Researcher: The target is a bacterial IrrE N-terminal-like domain-containing protein: MDQKYLLQAFEDLVQKLSIDLRYEKGDFSGGLCQMPNKTVLIINSKLPLEQKIRLIARELSHLKLNHIYIRPALRELIAEANRGN

The starting antibody Fv is: VH: QVQLVESGGGVVQPGRSLRLSCAASGFTIKDYFMHWVRQAPGKGLEWVAVITKYLGSTYYTDSVKGRFTISRDNSKNTLYLQMNTLRAEDTAVYYCARDLFIVDEESYDYMDVWGKGTTVTVSS VL: DIQMTQSPSSLSASVGDRVTITCRASQSIGTNLNWYQQKPGKAPKLLIYAASSLASGVPSRFSGSGSGTDFTLTISSLQPEDFATYYCQQSYKYPLTFGGGTKVEIK

Backbone model:
């Protein structure tokens, strides 16, 4: 499966979860931020495609997602990321 | 028929290298997580390494990190374990195994297909 | 790393006996626990996945239970082909880890 399609699928999932996705430049990797009125996922736009996918999978692995349909490939990637934590 | 066949085992001196091969038939290895698991004589099973299907990420048990490299050649449908700087404690039967994910509201996985094993003996 | 402690390390039993093998994880793994059977000179074979789900083709005398840290494999009526070594395995975190094994021997 093409990594570009995996990233797009994760971006669509993040939006479905009502998480505000932001790409920023800086000296950081990124992560989930809880704010009073919303949840934001910040990703360093300079990360390689593979590292963006790993970051999103890792951050989502901390959430309770068992009540939502998620594409099987994304569930497998989230499970892999959880194992690496 | 789904099958895994390991090869490349042998007797080697400490400090030497060896490459194990695992030929898959009846399925395409790029579509699965693939593992190496070893068993020292008279001992239990020890997980060694995995290569993941989507990103090709690799993970290793601590005792082999920096010495062993798991890889695959999708055109040959073959999994490899490159073992460098071999030690006596690496003596074992080495199995390759296919990991099957079952995805529902959550995901579960297990090693559903195993090879017959190939024996590595590290002795002076 | 998640340590898997399996008990007993060996047991002797007769055909028809009820056999219980336990496995304890050093931290909660939910239901991410598998059971394998291994006969001498053979590769392991999956019996139970997700703590309690019976793998295809495995006899119904095998059952698994537990969640979190404490897990049990039960053989309700031991058969001659069940004399083997049994391993639990967690699939929750890398490195994946196995229990030390339980050798079930004929009495």
């Amino acid at each position: 499966m093409d990594q570009k399609y995996l990233l797009q699928a994760f971006e669509d999932l993040v939006q479905k979860l009502s998480i505000d996705l932001r790409y920023e430049k800086g000296d950081f990797s990124g992560g989930l931020c809880q704010m009073p009125n919303k949840t934001v996922l910040i990703i360093n736009s300079k990360l390689p495609l593979e590292q963006k996918i790993r970051l999103i999978a890792r951050e989502l692995s901390h959430l309770k997602l068992n009540h939502i349909y998620i594409r099987p490939a994304l569930r497998e990637l989230i499970a892999e990321a959880n194992r690496g934590n | 028929q789904v099958q895994l066949v390991e090869s490349g085992g042998g007797v080697v001196q400490p400090g030497r290298s060896l490459r194990l091969s695992c030929a898959a038939s009846g399925f395409t290895i790029k579509d699965y997580f693939m593992h190496w698991v070893r068993q020292a004589p008279g001992k239990g099973l020890e997980w060694v390494a995995v290569i993941t299907k989507y990103l090709g990420s690799t993970y290793y048990t601590d005792s082999v990190k920096g010495r062993f490299t798991i890889s695959r050649d999708n055109s040959k449908n073959t999994l490899y374990l490159q073992m460098n700087t071999l030690r006596a404690e690496d003596t074992a039967v080495y199995y390759c195994a296919r990991d099957l994910f079952i995805v529902d509201e959550e995901s579960y996985d297990y090693m559903d297909v195993w090879g017959k094993g190939t024996t590595v003996t590290v002795s002076s | 790393d998640i340590q898997m402690t399996q008990s007993p390390s060996s047991l002797s039993a007769s055909v028809g006996d009820r056999v219980t093998i336990t496995c304890r994880a050093s931290q909660s793994i939910g239901t991410n626990l598998n059971w394998y059977q291994q006969k001498p000179g053979k590769a392991p074979k999956l019996l139970i996945y997700a703590a309690s789900s019976l793998a295809s083709g495995v006899p119904s005398r095998f059952s698994g239970s537990g969640s979190g840290t404490d897990f049990t494999l039960t053989i309700s009526s031991l058969q001659p082909e069940d004399f083997a070594t049994y391993y639990c395995q967690q699939s929750y975190k890398y490195p994946l880890t196995f229990g030390g094994g339980t050798k079930v021997e004929i009495k």

Where do they meet?

Modeller: Mainly along the target helix carrying Glu76, Leu77, Glu80 and Arg83. Heavy-chain (HC) loops cover the first three, while Arg83 meets both HC CDR3 and light-chain (LC) CDR3. Numbering is sequential along each chain, and residues without HC or LC belong to the target. Every structure and binding effect here is computed, not measured.

Researcher: What does HC Asp109→Ser, in CDR3, do?

Modeller: It is predicted to diminish binding. A salt bridge to Arg83 becomes a hydrogen bond, and HC Ser57 and HC Tyr59 lose Glu80. HC Asp99 picks up a bridge to Arg83, apparently without compensating. The start remains the running best.

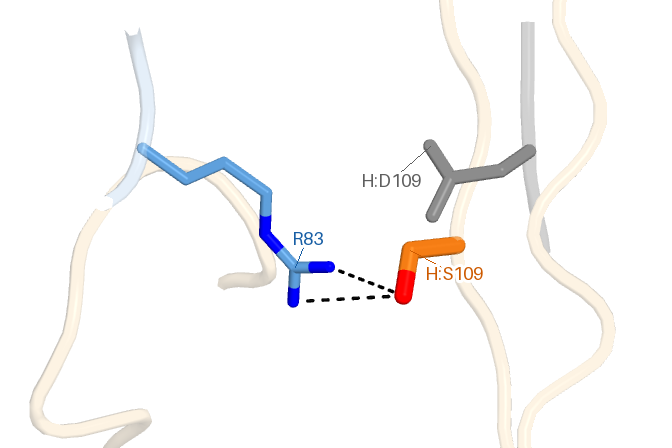
HC Asp109→Ser beside Arg83, with the old side chain gray, the new one orange and target residues blue. Each close-up shows one of several predicted models, with close polar atoms joined by dashes; the discussion ignores those that don't recur across predictions.

Researcher: And HC Thr52→Asn/HC Ser57→Glu/LC Tyr94→Asp?

Modeller: Predicted affinity falls sharply, and no reliable pose emerges. The HC CDR2 pair originally contacts Glu80, and LC Tyr94 lies against Arg83. An acid beside Glu80 could be repelled, but the three mutations cannot be separated.

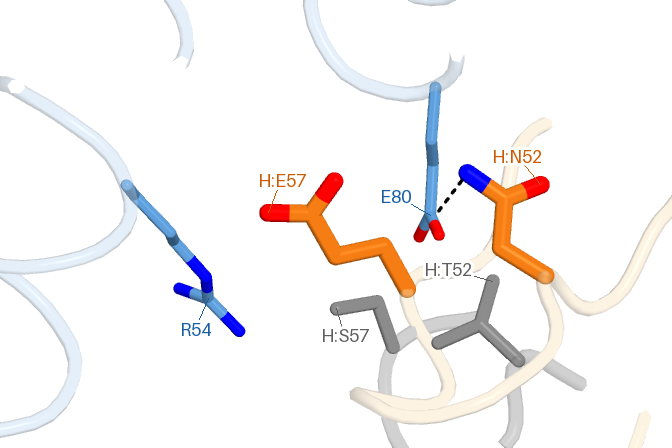
HC Thr52→Asn/HC Ser57→Glu, with target Arg54 and Glu80.

Researcher: What about HC Lys53→Arg/HC Tyr54→Leu/LC Tyr92→Lys?

Modeller: This candidate is superior by the score and becomes the running best. In CDR2, HC Arg53 preserves the salt bridge to Glu76. HC Leu54 still packs against Ala73, Glu76 and Leu77, giving up Leu6 and a hydrogen bond to Glu76. LC Lys92 only grazes Arg83, while HC Phe33 and HC Phe101 gain packing. No single mutation can take the credit.

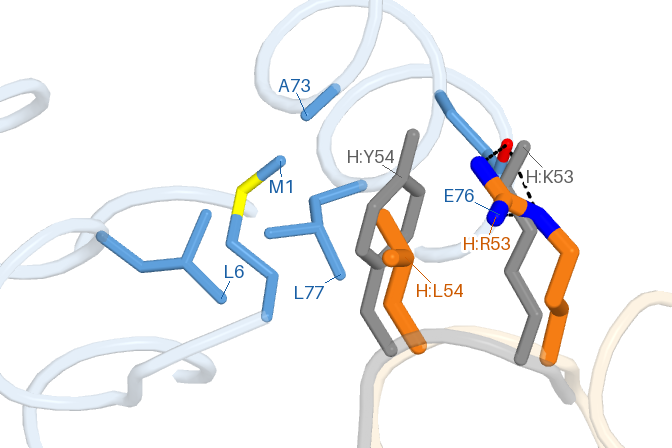
HC Lys53→Arg/HC Tyr54→Leu, with target Ala73, Glu76 and Leu77.

Researcher: How does HC Asp109→Ser fare on this background?

Modeller: It is expected to be a weaker binder. The serine hardly reaches Arg83, and new hydrogen bonds from HC Ser107 seem a poor substitute for the salt bridge. The aspartate stays.

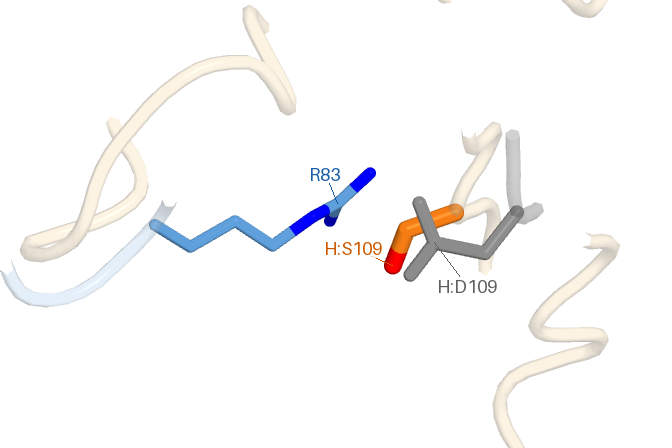
HC Asp109→Ser near target Arg83.

Researcher: And HC Leu54→Val?

Modeller: That is predicted to destabilize the complex. Valine keeps Leu77 but loses Ala73 and Glu76, probably because it is too short to span the patch.

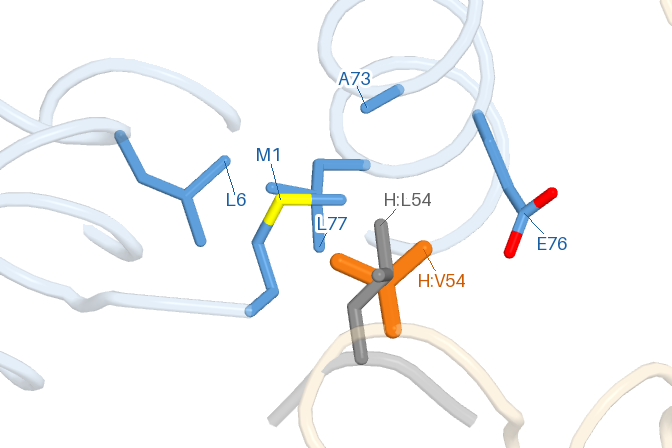
HC Leu54→Val, with target Ala73, Glu76 and Leu77.

Researcher: What happens with LC Ser91→Glu, in CDR3?

Modeller: Predicted affinity rises, making this the running best. Glutamate retains the backbone hydrogen bond to Arg83 and adds a salt bridge, and HC Ser107 also bonds to that arginine. These gains plausibly outweigh HC Tyr59 losing Glu80.

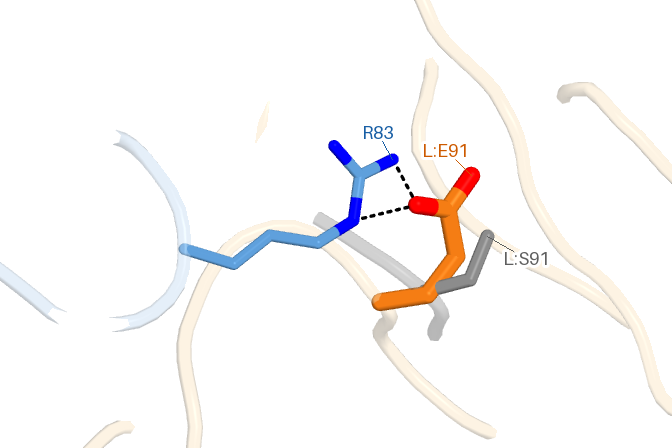
LC Ser91→Glu beside target Arg83.

Researcher: And nearby, LC Tyr94→Gly?

Modeller: It is predicted to destabilize the complex severely, leaving no trustworthy pose. Tyrosine packs against Arg83 and shares a backbone hydrogen bond with it. Glycine removes the ring and may also loosen the loop.

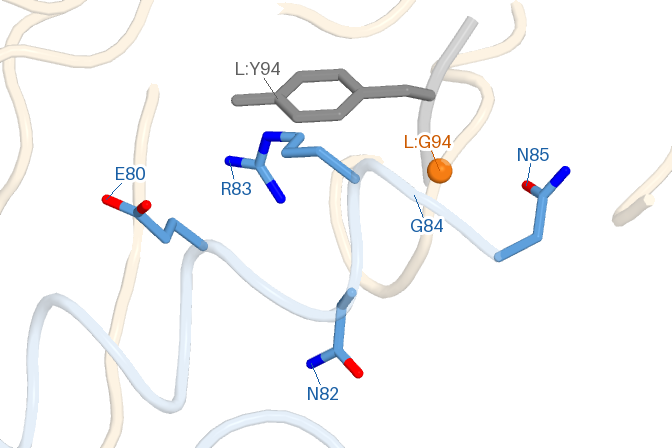
LC Tyr94→Gly, with target Glu80, Arg83 and Gly84.

Researcher: What about HC Tyr108→Trp, in CDR3?

Modeller: Predicted affinity is essentially unchanged, so the running best stands. Either ring merely brushes Arg83, which suggests a peripheral position.

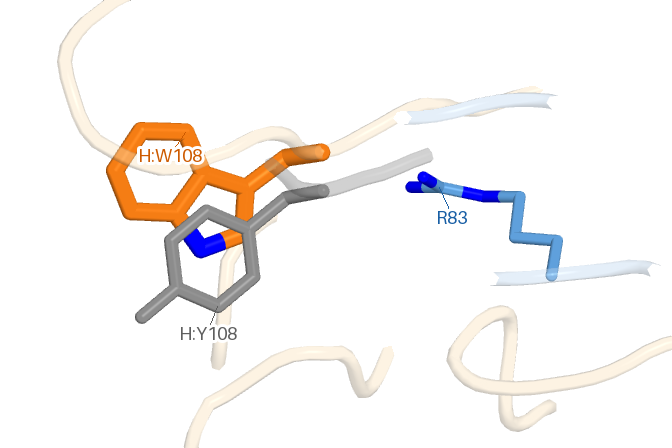
HC Tyr108→Trp near target Arg83.

Researcher: And reversing a charge with HC Asp109→Arg?

Modeller: The candidate is inferior by the score. Arginine bridges to Glu80, but replaces attraction to Arg83 with a nearby like charge. HC Thr52 and HC Ser57 also lose their hydrogen bonds to Glu80, so the new bridge appears costly.

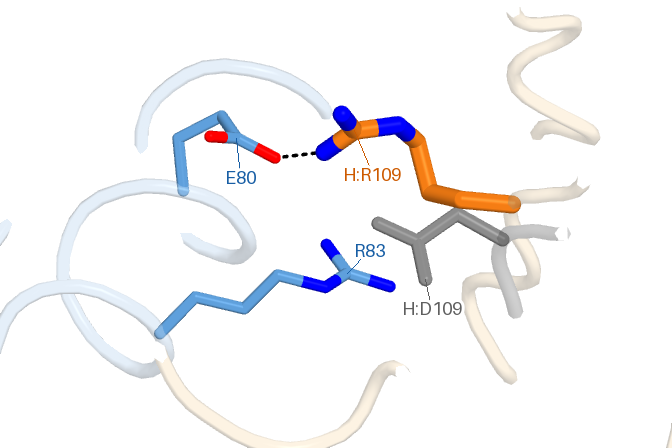
HC Asp109→Arg, with target Glu80 and Arg83.

Researcher: How about HC Arg53→Lys/HC Ser57→Thr/HC Glu105→Pro?

Modeller: Together they are predicted to diminish binding. Lysine still bridges to Glu76. Threonine keeps the hydrogen bond to target Arg54 but drops the one to Glu80, and proline in CDR3 loses a faint contact with Asn66. The Glu80 bond may matter, though it is not tested alone.

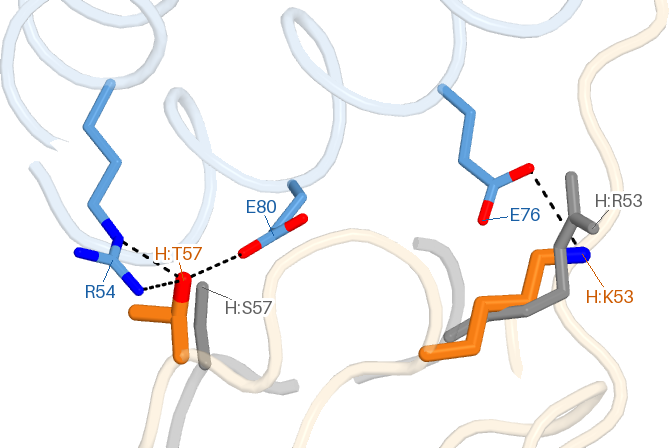
HC Arg53→Lys/HC Ser57→Thr, with target Arg54, Glu76 and Glu80.

Researcher: What does HC Leu55→Phe do in CDR2?

Modeller: Predicted affinity falls. Leucine rests on target Ile53, Arg54 and Leu77; phenylalanine also reaches Ala57 and Glu80 and adds backbone hydrogen bonds. However, HC Leu54 loses Ala73 and HC Ser57 loses Glu80, so the larger ring may displace its neighbours.

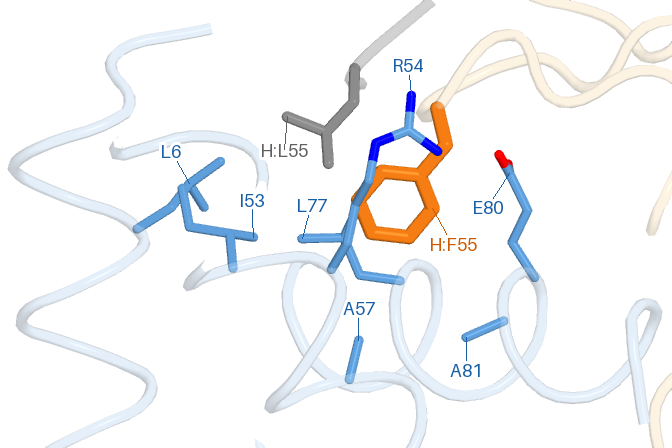
HC Leu55→Phe, with target Ile53, Arg54, Leu77 and Glu80.

Researcher: And HC Asp109→Ser on the current running best?

Modeller: Here it is predicted to boost binding, and it is carried forward. The salt bridge to Arg83 disappears with no new contact, so contacts alone do not explain the gain. Unlike in the earlier backgrounds, LC Glu91 now pairs with Arg83, and a second acid may cost more in desolvation or repulsion than it returns.

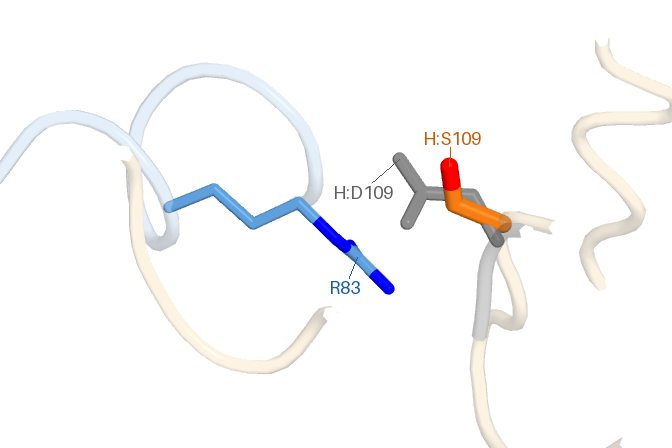
HC Asp109→Ser near target Arg83.

Researcher: What about HC Phe101→Thr, in CDR3?

Modeller: Expect a weaker binder. The ring lies across Glu76, Ala79, Glu80 and Arg83, whereas threonine makes no lasting contact. Even charged residues offer carbon chains to pack against, and threonine seems too small to use them.

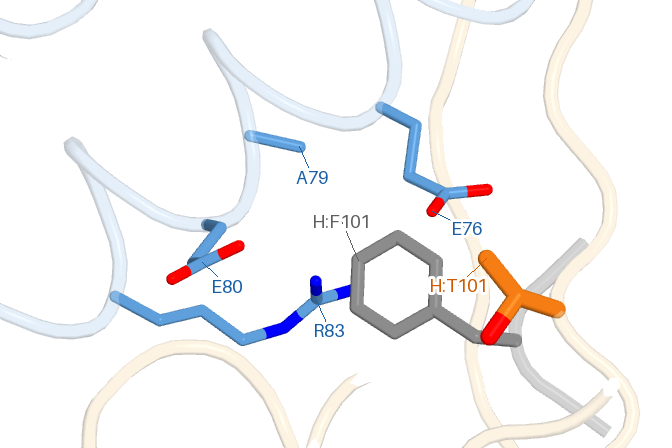
HC Phe101→Thr, with target Glu76, Ala79, Glu80 and Arg83.

Researcher: And LC Tyr94→Gln?

Modeller: It is inferior by the score. The backbone hydrogen bond to Arg83 survives, but the packing goes, and HC CDR2 loses bonds to target Arg54 and Glu80. Together with the glycine result, this suggests the ring itself matters.

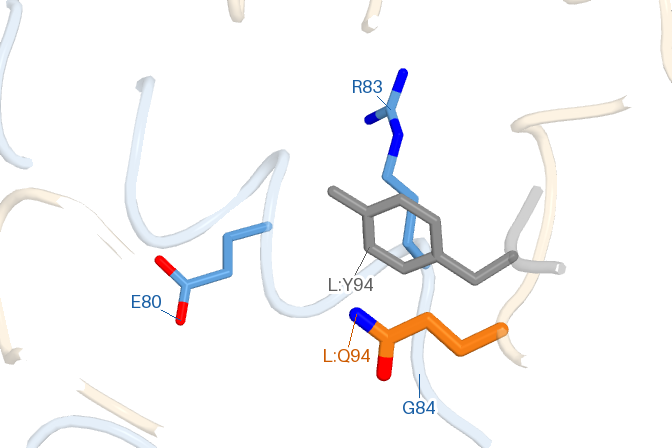
LC Tyr94→Gln, with target Glu80, Arg83 and Gly84.

Researcher: How does HC Phe33→Met, in CDR1, fare?

Modeller: Methionine is predicted to destabilize the complex. It gives up packing on Glu76 and Glu80 and only skims Arg83. HC Thr52 and HC Ser57 lose their Glu80 bonds too, so the rigid ring may support that arrangement.

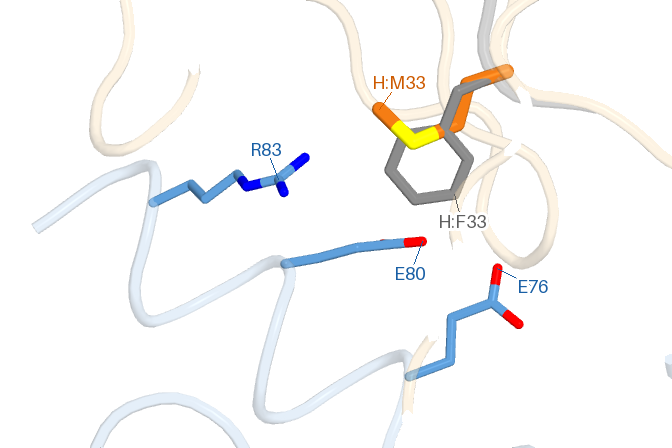
HC Phe33→Met, with target Glu76, Glu80 and Arg83.

Researcher: What about LC Glu91→Asn?

Modeller: Predicted affinity falls steeply. The backbone hydrogen bond to Arg83 remains, but the salt bridge and the HC Ser107 bonds vanish. With HC Asp109 already gone, Arg83 has no acidic partner, and new neutral bonds from HC Ser109 and LC Tyr94 apparently cannot replace one.

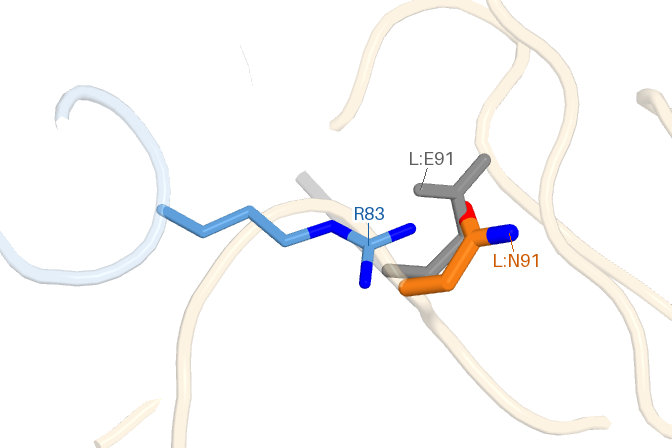
LC Glu91→Asn beside target Arg83.

Researcher: And HC Phe33→Ser/HC Leu54→Tyr/HC Thr58→Ile?

Modeller: This candidate is expected to be a weaker binder. Serine scarcely contacts Glu76 and Glu80, tyrosine keeps leucine's packing and adds Met1, and HC position 58 has no stable contact either way. Losing the HC Phe33 ring would fit the methionine result, but the cause is not isolated.

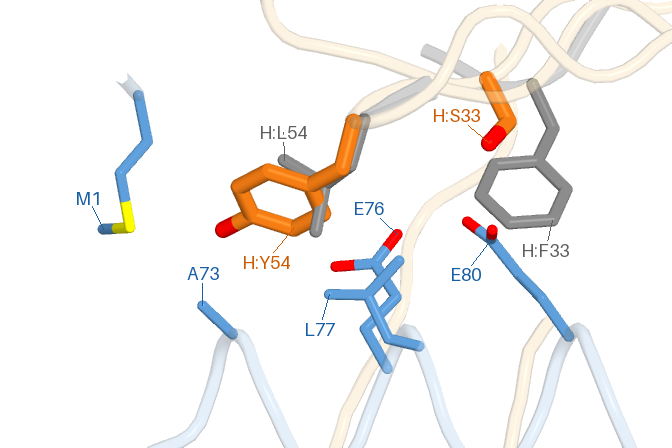
HC Phe33→Ser/HC Leu54→Tyr, with target Met1, Glu76, Leu77 and Glu80.

Researcher: Which design is best overall?

Modeller: The one carrying HC Lys53→Arg/HC Tyr54→Leu/HC Asp109→Ser/LC Ser91→Glu/LC Tyr92→Lys. It is far superior to the start by the score, with a confidently modelled interface.

Its sequence is: VH: QVQLVESGGGVVQPGRSLRLSCAASGFTIKDYFMHWVRQAPGKGLEWVAVITRLLGSTYYTDSVKGRFTISRDNSKNTLYLQMNTLRAEDTAVYYCARDLFIVDEESYSYMDVWGKGTTVTVSS VL: DIQMTQSPSSLSASVGDRVTITCRASQSIGTNLNWYQQKPGKAPKLLIYAASSLASGVPSRFSGSGSGTDFTLTISSLQPEDFATYYCQQEKKYPLTFGGGTKVEIK

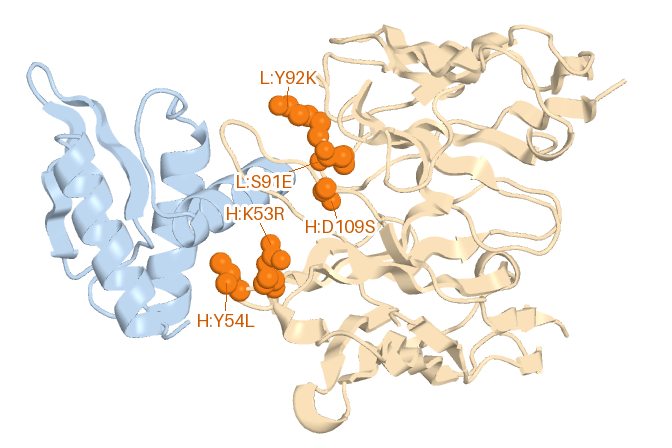
The whole final complex, target pale blue and binder pale orange, with side chains that differ from the start as orange spheres.

Researcher: So what does this target want from a binder?

Modeller: The predictions favor surrounding Arg83 with one acid, LC Glu91, and packing from LC Tyr94. Serine at HC 109 is preferred only once that glutamate is present. Along the helix they favor the rings of HC Phe33 and HC Phe101, and leucines at HC 54 and 55 over Leu77. The best design also pairs a positive HC Arg53 with Glu76 and offers Glu80 the small hydroxyl side chains of HC Thr52 and HC Ser57.

They disfavor leaving Arg83 without an acid, putting a positive charge at HC 109, removing those three aromatic rings, shortening HC Leu54 or enlarging HC Leu55. Extra contacts often fail to help when the existing hydrogen bonds to Glu80 are lost.